# A minibinder against the bacterial mannitol repressor

The target was the bacterial mannitol repressor: MESKGRILQGKELDRYFEIFDNLSIFHNQFNSEDNDRAIVIVGLAYIEDLLLNILESFFPSDSKTVDRLLSYSGVLGTANSKICMIYSLGFIDKTVMQDLEKVTQIRNKFAHKTDISFEDDFIIKLCKELKWHEASMMMKTPEIATAKDIFKVNINTLVSHLSGIASIAKGEKRKLKESHE

The starting binder was: DLSKYEEEFKKVAEELIKKGLDNAREIIRKALKKIVEENPNLTEEELFLVFIVLFSIRDIIEIFR

Folding the sequences together gives this model.
């Protein structure tokens, strides 16, 4: 391979630090949020944008049929349907899929109840079942960590992972078959 | 998958705790350059994953203290 003697500098290094700066904008806004509902709604808005971006990166460009499939009312319009598709395409493992399902479940509870918080037993239980931040960072969640802090760290690690998956999906992009007649 | 970089990740975490999160950009820049120089066979996908772990260390320190 032609990797020997590689030095990370110039435009390649600048690209990584452009990514760093963009992720820092999300990090600063998200991690400073104290309102429980806002944390959940904003966090899942980022997750859903990334799920959409992965599928748009994989599916053919300039396709009204793909646009209809991915639209809010389309077959792949919900977070759960996108998660299932991305897993079935082999882009994410079972741990990531299960965590995405759990954080979506948490978001759905917050969307439908006005008095819910990270102090609710059901929310705490789901947060303590999250695994991806431990797996991806080779760590154990501290015993004293609150459900809110676990959720925040988990969302950040999911966002970071899904950002990388979008790049992989773009490299595997499908093309529409052309009609021969 | 990235376990061979675990020692470097631990050093970054220690340095962030010691020097503070305002230094994260430079600490991560230095670590990323070191890993690439010591591992010239890194694929672009592996390099991106290394970068994401390095970036995420600051989130863990900030949130879990």
């Amino acid at each position: 391979m032609e990797s020997k003697g590689r030095i990370l500098q110039g435009k390649e290094l600048d690209r990584y630090f452009e990514i760093f700066d963009n992720l820092s904008i999300f990090h600063n806004q998200f991690n400073s949020e104290d309102n429980d509902r806002a944390i959940v709604i904003v966090g899942l808005a980022y997750i859903e944008d990334l799920l959409l971006n992965i599928l748009e990166s994989f599916f053919p460009s300039d396709s009204k049929t793909v646009d209809r499939l991915l639209s809010y009312s389309g077959v792949l319009g919900t977070a759960n349907s996108k998660i299932c598709m991305i897993y079935s395409l082999g882009f994410i493992d079972k741990t990531v899929m299960q965590d995405l399902e759990k954080v979506t479940q948490i978001r759905n509870k917050f969307a439908h109840k006005t008095d819910i918080s990270f102090e609710d037993d059901f929310i705490i239980k789901l947060c303590k079942e999250l695994k991806w931040h431990e797996a991806s960072m080779m760590m154990k969640t501290p015993e004293i960590a609150t459900a809110k802090d676990i959720f925040k760290v988990n969302i950040n690690t999911l966002v970071s992972h899904l950002s990388g998956i979008a790049s992989i999906a773009k490299g595997e992009k499908r093309k529409l078959k052309e009609s021969h007649e | 998958d990235l376990s061979k970089y675990e020692e470097e990740f631990k050093k970054v975490a220690e340095e962030l705790i010691k020097k503070g999160l305002d230094n994260a950009r430079e600490i991560i820049r230095k670590a990323l350059k070191k890993i690439v120089e010591e591992n010239p066979n890194l694929t672009e996908e592996e390099l991106f994953l290394v970068f994401i772990v390095l970036f995420s260390i600051r989130d863990i320190i900030e949130i879990f203290r």

All structures and binding outcomes here were predicted by computation, and none was measured.

## The methionine patch and the polar rim

The first variant carried S3Y in binder helix 1, where Ser3 only grazed the target's Met138. The substitution was predicted to leave affinity about unchanged. Tyrosine rested against Met138, but binder Ser56 lost its hydrogen bond to target Ser160, perhaps offsetting the gain. The starting design remained the template, the best design so far.

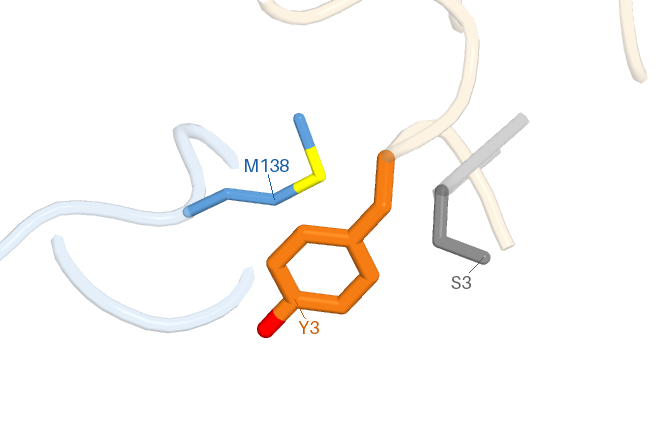
S3Y beside target Met138, with the old side chain in gray, the new one in orange and target residues in blue. Dashes in these pictures mark polar contacts in a single prediction; some don't hold up in repeat predictions, and the text doesn't count them.

D59H replaced a helix 3 aspartate that hydrogen-bonded to the target's His27 and Asn31 and touched Asn156. The prediction was for no real change in binding. Histidine kept contact only with His27, suggesting that the hydrogen bonds added little net stability, as is common where water competes for polar groups.

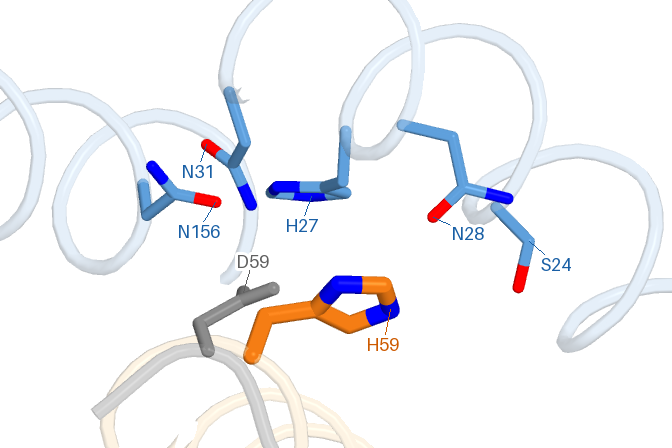
D59H with target Ser24, His27, Asn28, Asn31 and Asn156.

F9M exchanged a helix 1 ring lying against target Met138 for a flexible chain. Its computed effect on binding was neutral. Methionine reached both Met137 and Met138 of the target, apparently an adequate nonpolar replacement in this setting. The template was unchanged.

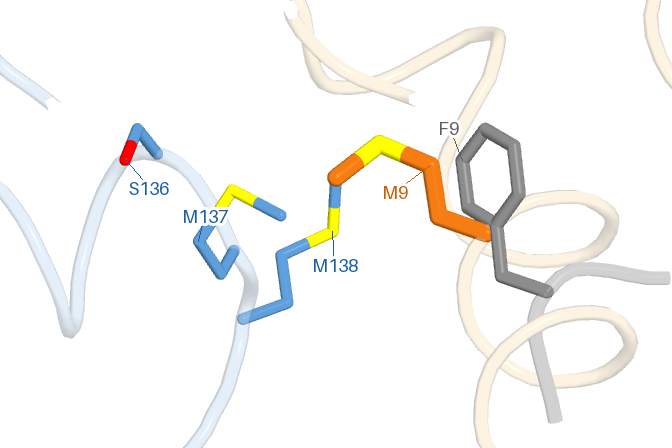
F9M with target Ser136, Met137 and Met138.

## The face around target Tyr16 and Phe20, and its flanks

L2I and L32Y were made together. Binder Leu2, at the chain's start, skimmed target Met138, while Leu32 in helix 2 sat against target Leu8 and Tyr16. The pair was flagged for a large predicted loss of affinity, and no reliable pose emerged. A bulky, polar-tipped tyrosine may have fitted poorly in the leucine's place, but neither substitution was tested alone.

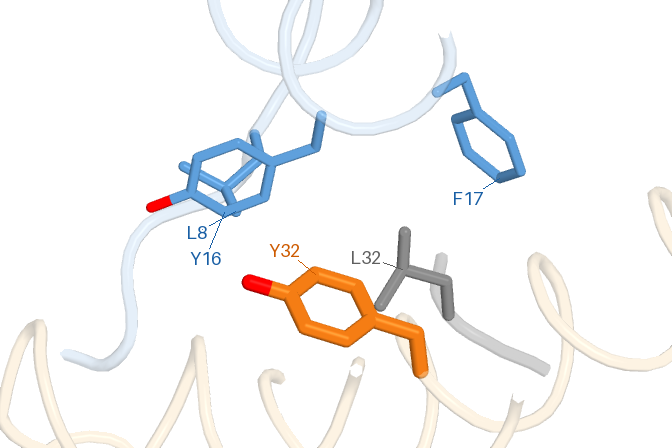
L32Y with target Leu8, Tyr16 and Phe17.

The next variant combined V36H and I63A. Binder Val36 in helix 2 touched target Arg6 and Leu8, and Ile63 in helix 3 touched target Asn31, Asp149, Lys152 and Val153. Given both, the binder was expected to bind far worse. It could not be placed with confidence. Adding a polar ring at one end of the interface or removing nonpolar bulk at the other could each have been responsible.

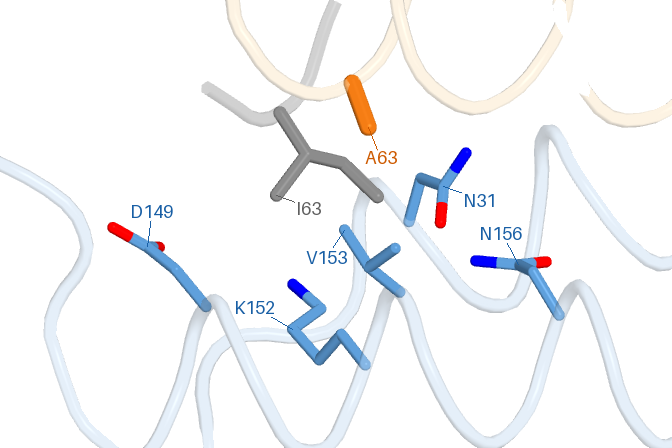
I63A with target Asn31, Asp149, Lys152, Val153 and Asn156.

D59A removed the binder carboxylate that bonded to target His27 and Asn31. In the model, the substitution spared affinity. Alanine still touched target His27 and Asn156 without hydrogen bonding. Like the histidine variant, it implied that this template did not depend on the aspartate.

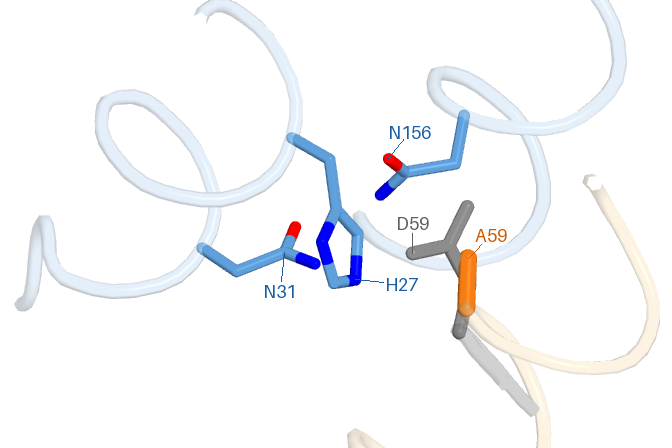
D59A with target His27, Asn31 and Asn156.

F51V shortened a helix 3 residue whose ring lay among the target's Tyr16, Ile19 and Phe20. The predicted result was weaker binding, with no dependable pose. Valine was probably too short to fill this hydrophobic patch, and the starting design stayed in place.

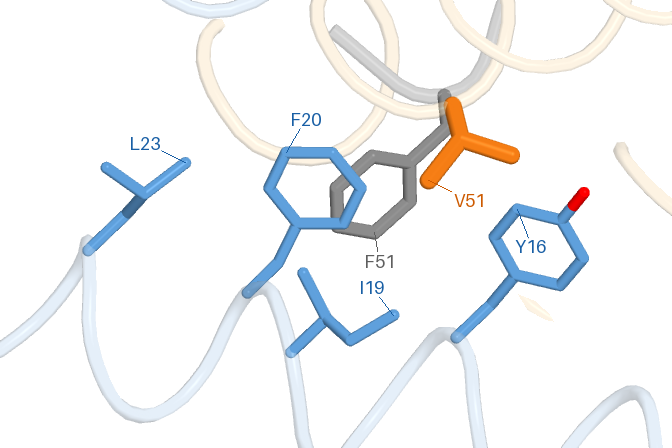
F51V with target Tyr16, Ile19, Phe20 and Leu23.

A24V enlarged a helix 2 alanine that scarcely reached target Phe20. Its modelled effect on binding was favorable. Valine settled against the ring, probably covering more nonpolar surface, although binder Ser56 lost its hydrogen bond to target Ser160. This variant became the template.

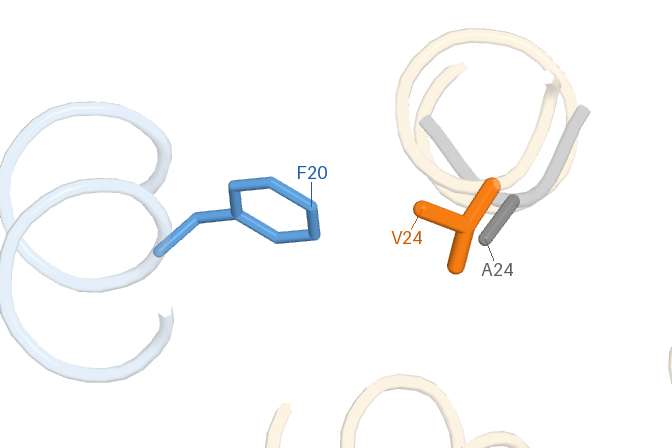
A24V beside target Phe20.

R29K and F48V came as a pair. Binder Arg29 in helix 2 touched target Phe17, while Phe48 in helix 3 met target Tyr16, Ile19 and Gly164. The prediction pointed to a gain in affinity. Lys29 reached target Leu13 as well as Phe17, and Val48 kept Tyr16 and Gly164 while trading Ile19 for Ile168. Binder Ile52 also reached Gly164, and binder Glu44 no longer sat near the like-charged target Glu12. A smaller residue at 48 may have let the helices nest more closely, but the credit could not be divided. Both substitutions joined the template.

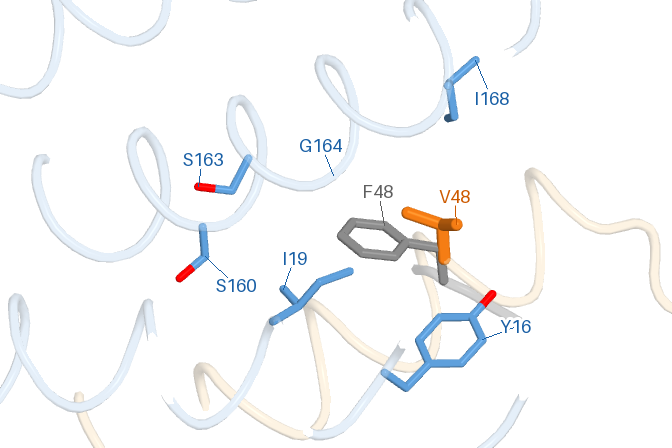
F48V with target Tyr16, Ile19, Ser160, Ser163, Gly164 and Ile168.

## The middle of binder helix 3 and the helix 1 edge

S3E was combined with F55L. Binder Ser3 lay at the fringe of target Met138, whereas Phe55 in helix 3 spanned target Phe20, Leu23, Ser24 and His27. With both substitutions, the binder was expected to bind worse. Glu3 remained marginal, and Leu55 retained only Phe20, making the lost ring the likelier cause.

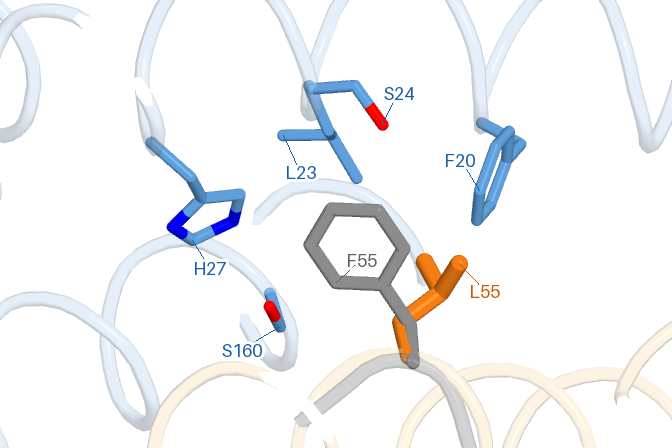
F55L, from the variant with S3E, with target Phe20, Leu23, Ser24, His27 and Ser160.

F55L was then made alone, removing the same ring from the same target surface. It compromised predicted affinity. Leucine again touched only target Phe20, so this substitution was sufficient for a loss without S3E. In this pose, the ring's breadth seemed to matter. The template kept Phe55.

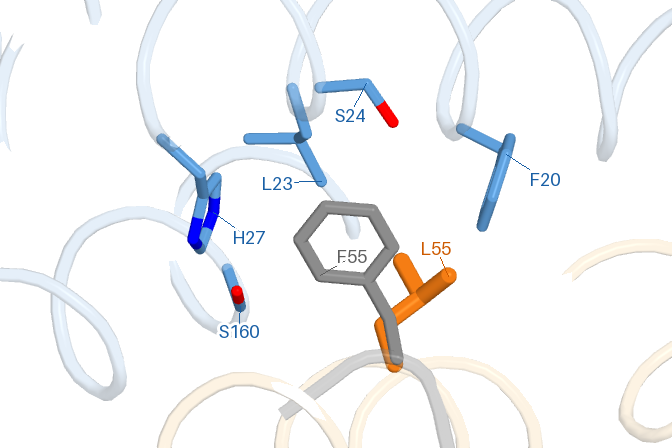
F55L alone, with target Phe20, Leu23, Ser24, His27 and Ser160.

F9M was revisited on the current template, where binder Phe9 still leaned on target Met138. The model called for reduced binding. Methionine now held no steady target contact, and a new hydrogen bond from binder Arg58 to target Asn28 evidently did not compensate. Its earlier tolerance may have depended on reaching the target's methionines. Phe9 was retained.

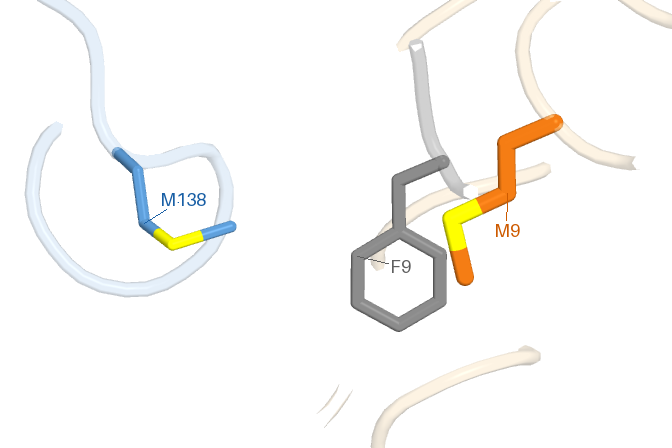
F9M beside target Met138.

## The far end of binder helix 3 and its neighbors

F64E placed a charge near the binder's C-terminus, where Phe64 touched target Met139, Pro142, Ala145, Asp149, Ile150 and Val153. The computed effect on binding was strongly favorable. Glu64 touched only Pro142, and the binder shifted its pose. Binder Leu2 gained target Met138, while Lys29 left target Leu13 to meet Phe20 and form a salt bridge with Asp21. Binder Arg25 let go of target Phe17 and Phe20.

The glutamate's own contact did not explain the gain. The ring may have held the binder in a poorer overall position, which a side chain comfortable in water released. This variant became the template.

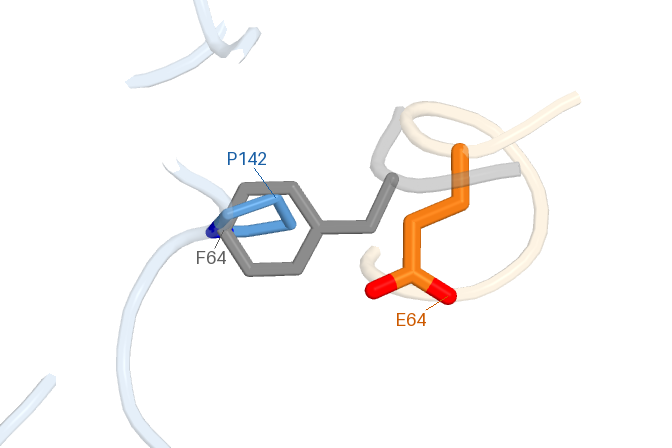
F64E beside target Pro142, with the old binder laid onto the new pose.

F55L was made on this template too, where Phe55 still covered target Phe20, Leu23, Ser24 and His27. The prediction indicated little or no change in affinity. Leucine touched only His27, while binder Ile52 gained target Ser160. The contacts did not clearly explain the tolerance, though the shifted pose may have relied less on this ring. The template stood.

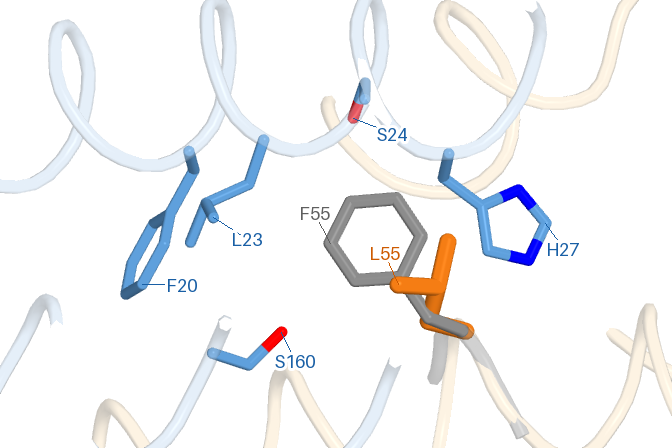
F55L on the F64E template, with target Phe20, Leu23, Ser24, His27 and Ser160.

I60F enlarged a helix 3 residue seated against target Met137, Met139 and Pro142. So altered, the binder was expected to bind far worse. Phenylalanine kept those partners and added target Lys140, Thr141 and Val153. Elsewhere, however, binder Leu2, Phe51 and Ile52 lost target Met138, Leu23 and Met137, respectively, although Ile52 found Trp132 and Ser160. The ring may have wedged against the target's loop and disturbed the wider fit.

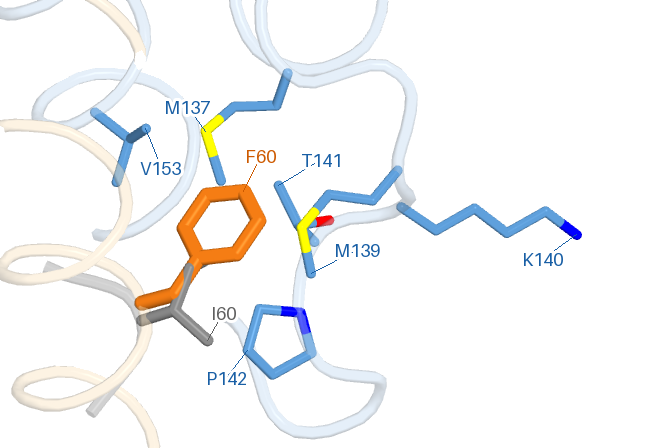
I60F with target Met137, Met139, Lys140, Thr141, Pro142 and Val153.

## The interface as a whole

The best design carried A24V, R29K, F48V and F64E. It had a confidently modelled interface and was predicted to bind far better than the starting binder.

Its sequence was: DLSKYEEEFKKVAEELIKKGLDNVREIIKKALKKIVEENPNLTEEELVLVFIVLFSIRDIIEIER

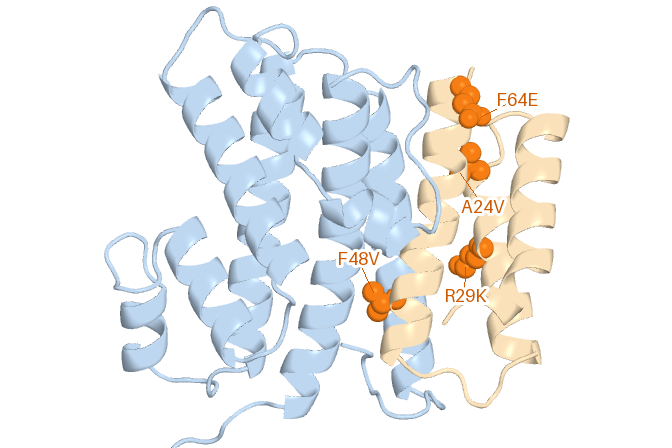
The final complex, with the target in pale blue, the binder in pale orange and the side chains that differ from the start as orange spheres.

The predictions favored a nonpolar binder face over the target's Tyr16, Phe17, Ile19, Phe20 and Leu23. It was best served by a large ring at binder position 51, supported by Ile28 and Leu32. Phenylalanine was the safer choice at 55, although the final pose tolerated leucine, and also at 9. Valine was preferred to alanine at 24, and Lys29 with Val48 was favored as a pair, the lysine ultimately pairing with target Asp21.

Against the target's Met137 to Pro142 stretch, the favored design used aliphatic side chains at binder positions 52, 53, 57 and 60, with glutamate at 64. Binder Glu44 also formed a salt bridge with target Arg6, though its contribution was untested. Positions 3 and 59 were permissive in the starting pose.

The predictions argued against phenylalanine at 60 or 64, valine at 51, and the combinations L2I with L32Y and V36H with I63A. Overall, they favored side chains sized to let the whole binder settle, even where a larger one touched more of the target.